# Mutations at the interface of a minibinder with PTS sugar transporter subunit IIA

A glutamate on a β-strand, close to a phenylalanine and an aspartate, marked the site examined on PTS sugar transporter subunit IIA from Butyricicoccus. The binder was a 69-residue miniprotein with two helices. All structures and effects on binding described here were computed by a prediction model, and none was measured in a laboratory.

Target sequence: MTTATFDFMAPATGKCVPIEAVHHSLSDRTLGEGIAIFPNNNTVVAPCNGVITRVSDHAVTLFDSEHDIELLLTADMEAQHHDFQLHVKAGQTVTTGTELFSCDVAAIKAQGGYVDFSCIVTNLPAEEVSVCAGDVETGKTRMFSCSCPMV

Starting binder: MSERERLKRKIEREFESFQEMFEIRIERYLRKFKNGSMSEERLKKLLAVTEKQKEELKKLKEELMKALQ

Backbone model:
């Protein structure tokens, strides 16, 4: 049995941990495996090519049709510090590196606020998603990989 | 309208959005299976992931609504 592996590059810069290491609101841990980044930069970029299927005041859903992988990218921050700027809209085609959303991370942290950026694979079995932890740099560091049977 | 009622409406809209996401995903899987791009084994595995997510989100919605009573 052979498998194909596809890597996703980091959508932000900072310290990356598995998603289960943070307490997120509502849906993130329920919807799949992934990572959270404690960010040193303001902007989350697309980790792959695809189509934006949904946007909100805190999240973007990205569908990679080439690999049939759904990604949920979120900014988790306290309501009193909410600062979220959306750069894409539903239906938009994007490529790796396209800016998806941003917030003023330095300002939030200066007020003692919490912020992380997360990326979750929402449609695959947990065993098909392998996450990496440690320091990551936007577009350069492997964040996680997905594997599936080929034959 | 009360803050409690506003939060309930927000929760309902969020869970309706998840339901729509699942419906679109399932339709895509069935289309791929019908056109030969996905094996029956793969379809069953991916549908099981979706069904587990639906069950977990249903429980979460019930817990949130109970907390707002």
């Amino acid at each position: 049995m052979t498998t194909a592996t596809f890597d996703f590059m980091a959508p932000a810069t900072g310290k990356c941990v598995p998603i289960e290491a943070v307490h997120h609101s509502l849906s993130d841990r329920t919807l799949g495996e992934g990572i959270a980044i404690f960010p040193n930069n303001n902007t989350v970029v697309a980790p792959c090519n695809g189509v934006i299927t949904r946007v909100s005041d805190h999240a973007v859903t990205l569908f990679d049709s080439e690999h049939d992988i759904e990604l949920l990218l979120t900014a988790d921050m306290e309501a009193q510090h909410h600062d979220f700027q959306l750069h894409v809209k539903a239906g938009q085609t994007v490529t790796t590196g396209t800016e998806l959303f941003s917030c003023d991370v330095a300002a939030i942290k200066a007020q003692g606020g919490y912020v992380d950026f997360s990326c979750i694979v929402t449609n695959l079995p947990a065993e098909e998603v392998s996450v990496c932890a440690g320091d990551v740099e936007t577009g350069k560091t492997r964040m996680f990989s997905c594997s599936c049977p080929m034959v | 309208m009360s803050e409690r009622e506003r939060l309930k409406r927000k929760i309902e809209r969020e869970f309706e959005s998840f339901q729509e996401m699942f419906e679109i995903r399932i339709e895509r899987y069935l289309r791929k299976f019908k056109n030969g791009s996905m094996s029956e084994e793969r379809l069953k595995k991916l549908l099981a992931v979706t069904e587990k997510q639906k069950e977990e989100l249903k429980k979460l919605k019930e817990e949130l609504m109970k907390a707002l009573q």

That glutamate, target E70, formed salt bridges with R25 and R28 on helix 1 of the binder. Helix 2 ran from target E127 and E128, past the T122 to P125 loop, to the region around L26 and L31. Each variant was compared with the reference, the best design up to that point, and its mutations were kept only where stated.

## 1. R to P at position 28, L to H at position 46

Binder R28, on helix 1, rested against target F63 and paired with D68 and E70, while L46, on helix 2, grazed target N123 to P125. Predicted affinity decreased sharply. P28 retained only the F63 contact, and H46 hydrogen-bonded to the backbone of target N123. Lost salt bridges and proline's disruption of helices were plausible causes, although the mutations were not separated.

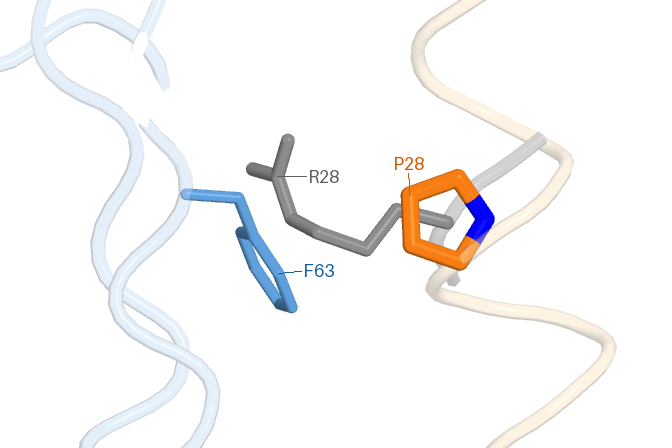
R to P at position 28 near target F63, with the old binder laid onto the new pose (old side chain gray, new orange, target residues blue). In every panel, a dashed line is a polar contact in that particular model; the discussion ignores those that don't recur across predictions.

## 2. E to D at position 56, L to V at position 60

On helix 2, E56 just reached target T30, and L60 lay against target L26. This variant was more likely to bind, by the model, and became the reference. D56 packed against T30, and V60 kept the L26 contact. Shorter side chains may have let this end of the helix sit more snugly, but neither mutation could be credited alone.

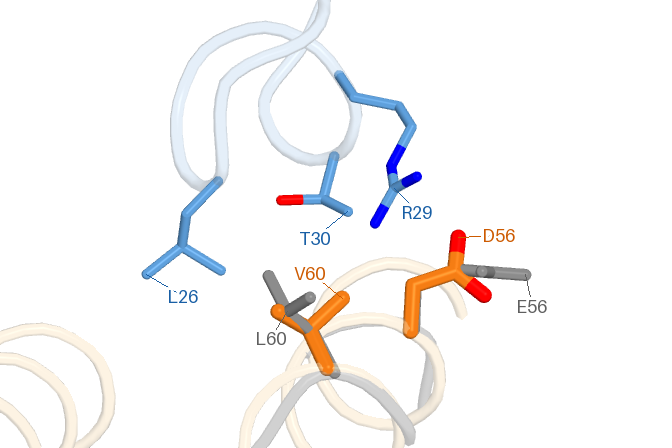
E to D at position 56 and L to V at position 60, with target L26, R29 and T30.

## 3. R to H at position 42, Q to I at position 53

Binder R42 paired with target E128 and leaned on P149. Further along helix 2, Q53 hydrogen-bonded to the backbone of target L31 and T122. The variant was far less likely to bind, by the model, which could not place it reliably. Histidine is mostly uncharged and an isoleucine side chain cannot form hydrogen bonds, so either mutation could have removed an anchor.

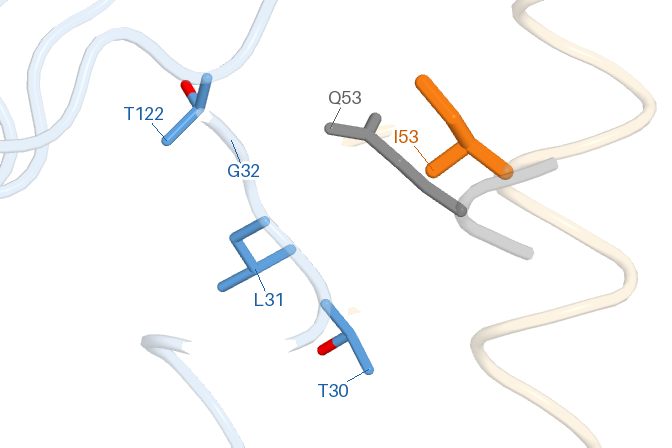
Q to I at position 53, laid onto the earlier design's pose, with target T30, L31, G32 and T122.

## 4. E to Y at position 14

E14, on helix 1, made only marginal contact with target L26 and H58. With tyrosine there, predicted affinity decreased. The ring merely brushed target S25. Binder M21 gained contact with target E70, but binder R28 and D56 lost theirs with D68 and T30, respectively. The added bulk apparently found no pocket to fill.

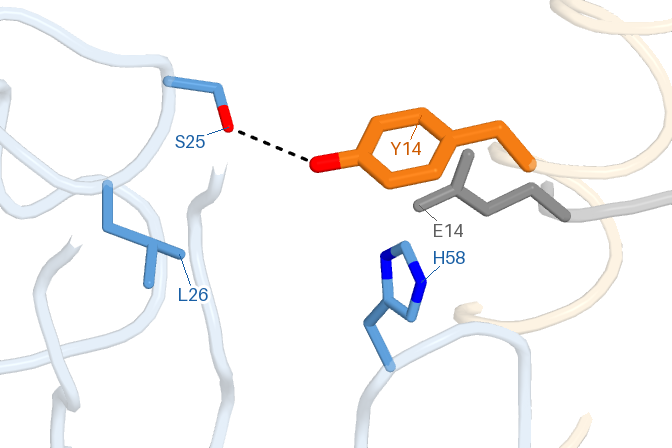
Target S25, L26 and H58 beside the E to Y mutation at position 14.

## 5. R to Q at position 42

Binder R42, which contacted target E128 and P149, was here mutated alone. A large decrease in predicted affinity followed. Q42 scarcely reached target P149 and V151, and binder K45 also lost its salt bridge to target E127. This acidic patch probably needed a long, positively charged partner, which neutral glutamine could not supply.

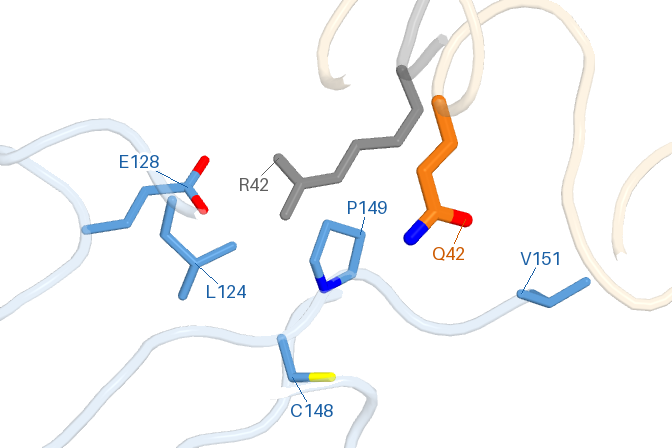
R to Q at position 42, with target L124, E128, C148, P149 and V151.

## 6. L to V at position 46

Binder L46 sat at the edge of target N123, L124 and P125. Valine made the design less likely to bind, by the model. V46 skimmed only N123, and the salt bridges to target D68 and E128 disappeared, although new contacts formed with target R54, L31 and T61. Leucine may have helped position the helices despite its slight direct contact.

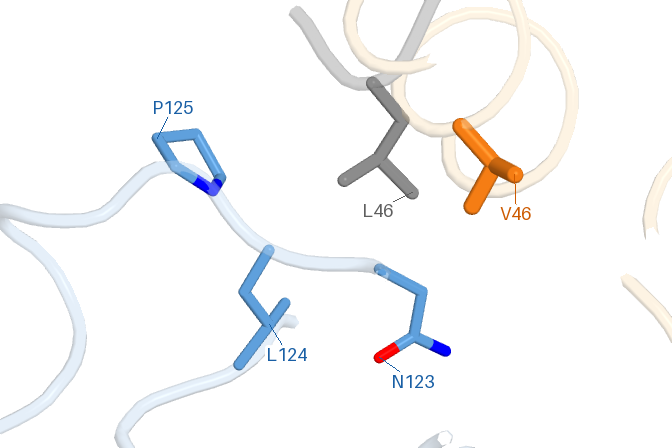
L to V at position 46 beside target N123, L124 and P125.

## 7. M to L at position 38

M38, in the loop between the binder's helices, lightly touched target D68. Predicted affinity was essentially unchanged, and methionine stayed. L38 made an equally faint contact with target V151, suggesting that this position contributed little to the interface.

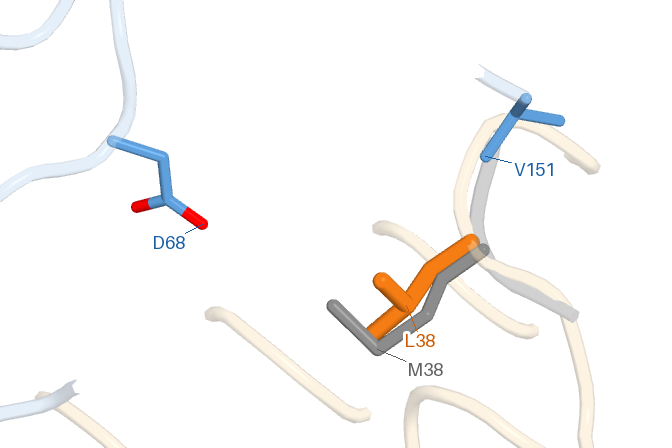
M to L at position 38, with target D68 and V151.

## 8. K to L at position 10, F to L at position 18

On helix 1, K10 grazed target D57, and F18 packed against target L31. The variant was about as likely to bind as the reference, by the model. L10 had no persistent target contact, and L18 only brushed target R54. The aromatic packing seemed dispensable here, unless the two mutations offset each other.

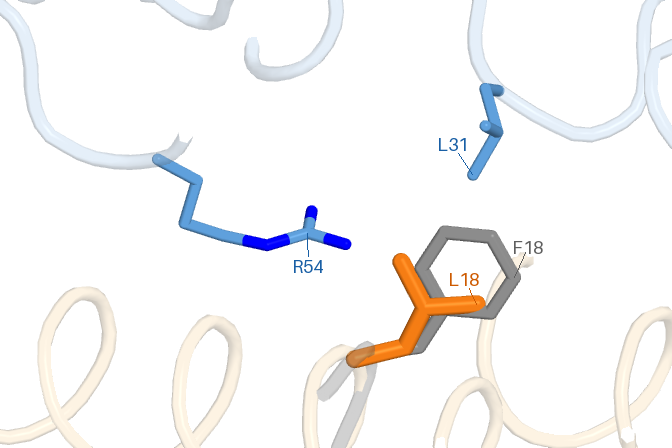
F to L at position 18 near target L31 and R54.

## 9. R to T at position 25, R to L at position 42

Binder R25 lay across target E70 and N123, pairing with E70 and hydrogen-bonding to the T122 backbone. Binder R42 engaged target E128 and P149. Predicted affinity decreased steeply, and no dependable pose emerged. Neither replacement could complement a glutamate's charge, which probably explained the result, though their shares were unresolved.

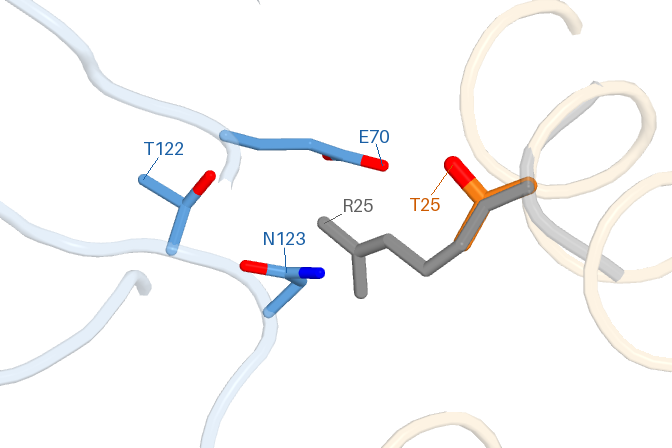
R to T at position 25, laid onto the earlier design's pose, with target E70, T122 and N123.

## 10. R to Y at position 25, Q to M at position 53

Both original residues hydrogen-bonded to the backbone of target T122, with R25 also engaging target E70 and N123, and Q53 target L31. By the model, binding became much less likely, and the binder's placement was uncertain. Tyrosine lacks arginine's charge and methionine lacks glutamine's amide, so similar size apparently could not substitute for the polar groups.

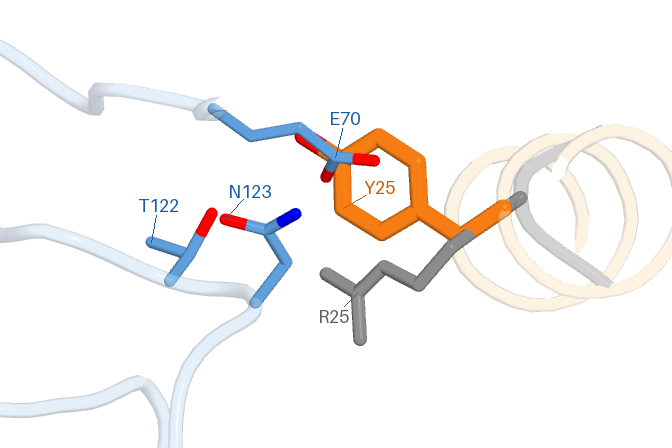
R to Y at position 25, laid onto the earlier design's pose, beside target E70, T122 and N123.

## 11. E to R at position 14, V to I at position 60

Binder E14 lay just within reach of target L26 and H58, and V60 rested on L26. Predicted affinity held about level. R14 grazed L26, and I60 grazed target S27 and T30. Helix 1 gained contacts with target D28 and R54, while binder D56 lost its packing against T30. These changes may have balanced out.

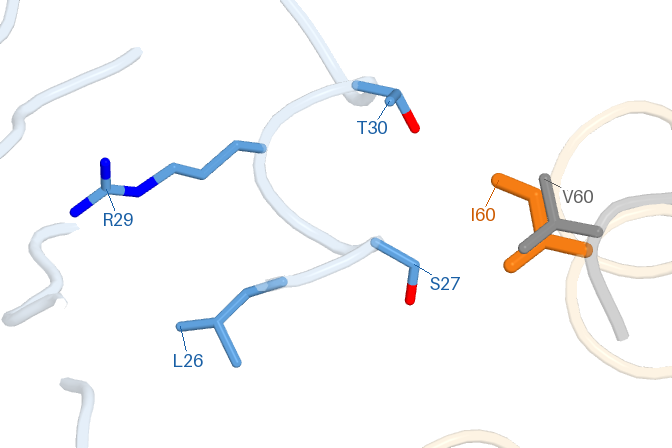
V to I at position 60, with target L26, S27, R29 and T30.

## 12. Q to N at position 53

Binder Q53 linked the backbones of target L31 and T122 through its amide. With the side chain one carbon shorter, predicted affinity increased, and this variant became the reference. N53 kept those hydrogen bonds and also packed against L31. Binder F18 and M21 gained contacts with target R54 and T61, respectively, although binder E14 came near the similarly charged target D57. The shorter amide probably drew the binder closer while preserving the same chemistry.

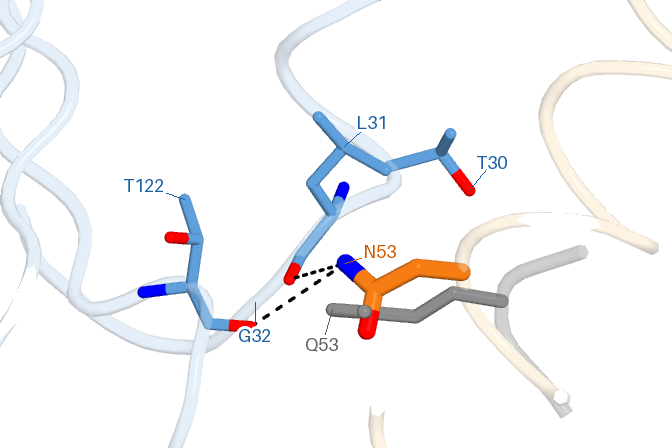
Q to N at position 53 among target T30, L31, G32 and T122.

## 13. E to H at position 14, N to I at position 53

E14 now sat near target D57, while N53 bridged target L31 and T122. The double mutant was far less likely to bind, by the model. H14 hardly touched target S27, and I53 only skimmed target T30, L31 and T122. The binder shifted, exchanging several helix 1 contacts. Loss of the backbone hydrogen bonds was a likely cause, consistent with variant 3, but isoleucine was never tested alone.

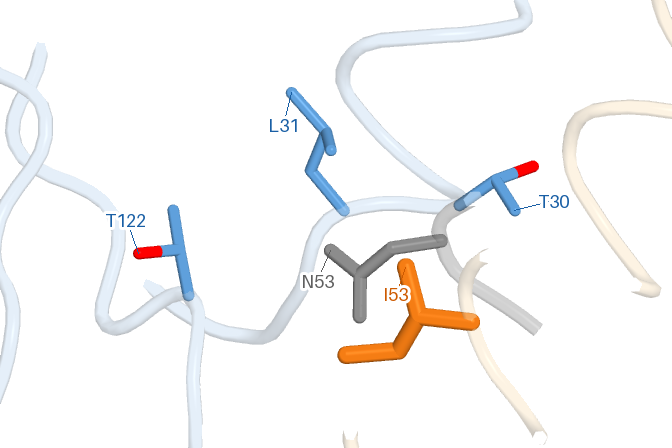
N to I at position 53, with target T30, L31 and T122.

## 14. M to I at position 38

Binder M38 made glancing contact with target D68 and V151. No appreciable change in predicted affinity resulted. I38 had no lasting contact with the target, which again pointed to a peripheral role for this loop position.

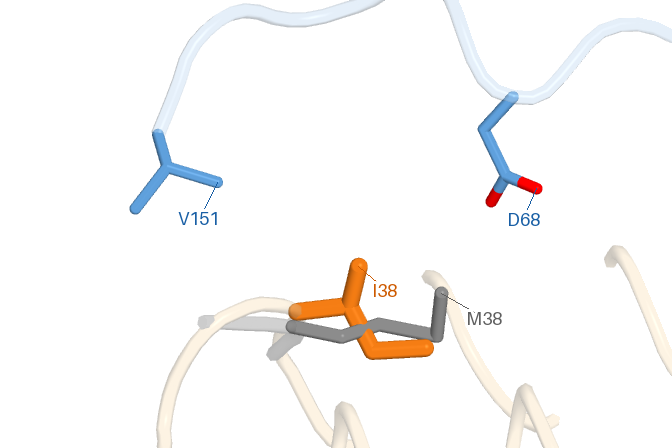
Target D68 and V151 near the M to I mutation at position 38.

## 15. K to A at position 10, N to R at position 53

In this reference, K10 formed a salt bridge with target D57, and N53 held target L31 and T122. Predicted affinity decreased. A10 made no stable contact, whereas R53 kept the asparagine's interactions and added a hydrogen bond to the backbone of target L124. Binder M21 left target T61. The missing salt bridge, arginine's bulk, or both may have outweighed the added bond.

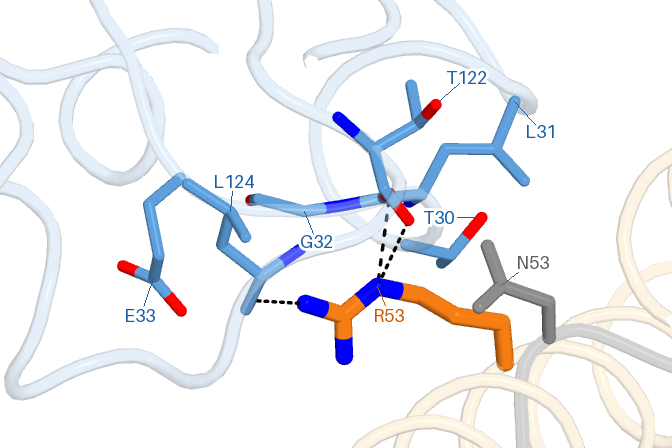
N to R at position 53, with target T30 to E33, T122 and L124.

## 16. E to L at position 14

Binder E14 placed its negative charge close to that of target D57. With leucine, the design was less likely to bind, by the model. L14 only grazed target S25. Binder E20 gained a salt bridge to target R54, but binder K10, F18 and R28 lost contacts with D57, R54 and D68, respectively. Rearrangement along helix 1 may have cost more than relief of the apparent repulsion returned.

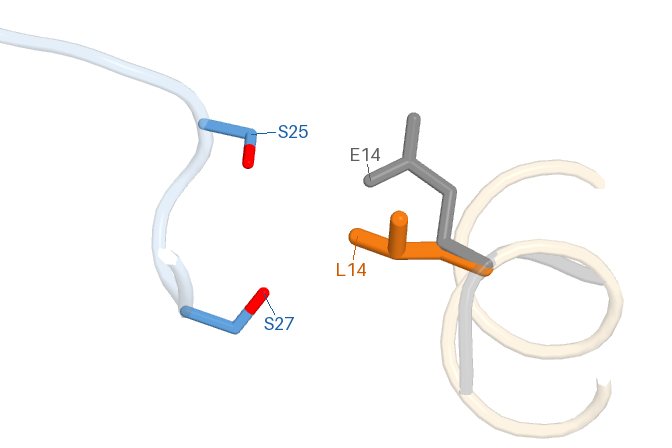
E to L at position 14, with the old binder laid onto the new pose, near target S25 and S27.

## 17. M to I at position 21

M21, midway along helix 1, lay against target T61. Predicted affinity remained about the same. I21 kept that contact, and both it and binder S17 packed against target R54. The contacts did not explain why this extra packing brought no benefit.

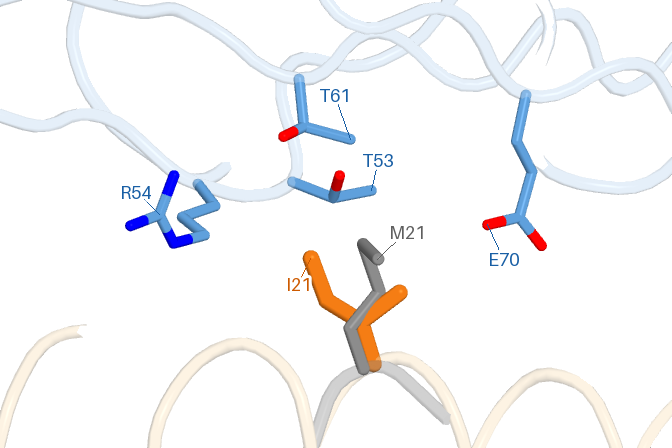
M to I at position 21, with target T53, R54, T61 and E70.

## 18. R to M at position 25

Binder R25 paired with target E70, rested on N123 and hydrogen-bonded to the backbone and side chain of T122. This single mutation decreased predicted affinity greatly. M25 still packed against E70 and T122, but the polar interactions vanished and the pose shifted. Arginine's charged, hydrogen-donating tip therefore seemed to matter more than its long stem.

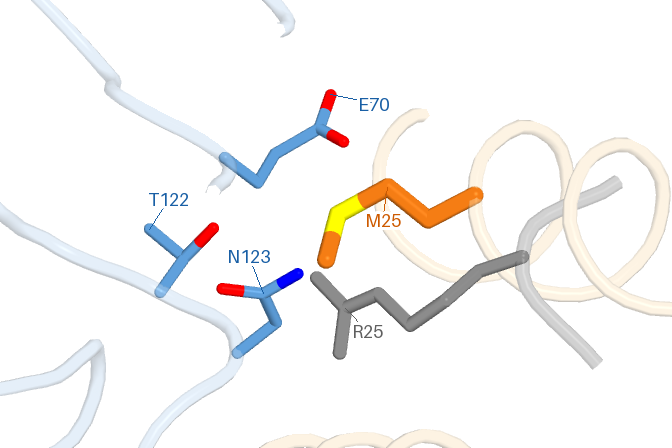
R to M at position 25 beside target E70, T122 and N123.

## The final design and what the target favored

Variant 12 was the best design, carrying E to D at position 56, L to V at position 60 and Q to N at position 53. It was far more likely to bind than the starting design, by the model, and its interface was predicted with confidence.

Final binder: MSERERLKRKIEREFESFQEMFEIRIERYLRKFKNGSMSEERLKKLLAVTEKNKEDLKKVKEELMKALQ

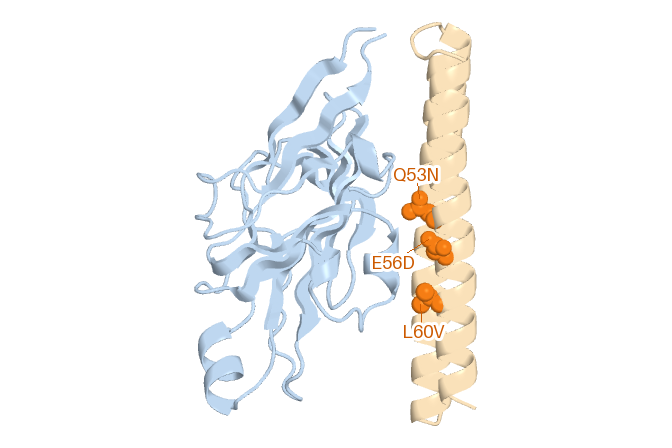
The final complex, with the target pale blue, the binder pale orange and side chains that differ from the start as orange spheres.

The predictions favored positive charge facing the target's acidic residues. Single mutations gave the clearest support to binder R25, opposite target E70 and T122, and to R42, opposite target E128. Binder K10, R28, K32 and K45 extended this pattern, although none was tested alone. At position 53, they favored an amide able to bridge the backbones of target L31 and T122, with asparagine ahead of glutamine.

Nonpolar packing surrounded these anchors, with binder M21 on target T61, V49 on the N123 to P125 loop, and F18 and L57 on L31. The shorter binder residues D56 and V60 were favored as a pair, while positions 21 and 38, and probably 18, tolerated similar hydrophobic side chains. The predictions argued against neutralizing the anchoring arginines, shortening L46 to valine, or placing tyrosine or leucine at position 14. On the weaker evidence of paired mutations, they also disfavored proline at position 28 and a nonpolar side chain at position 53.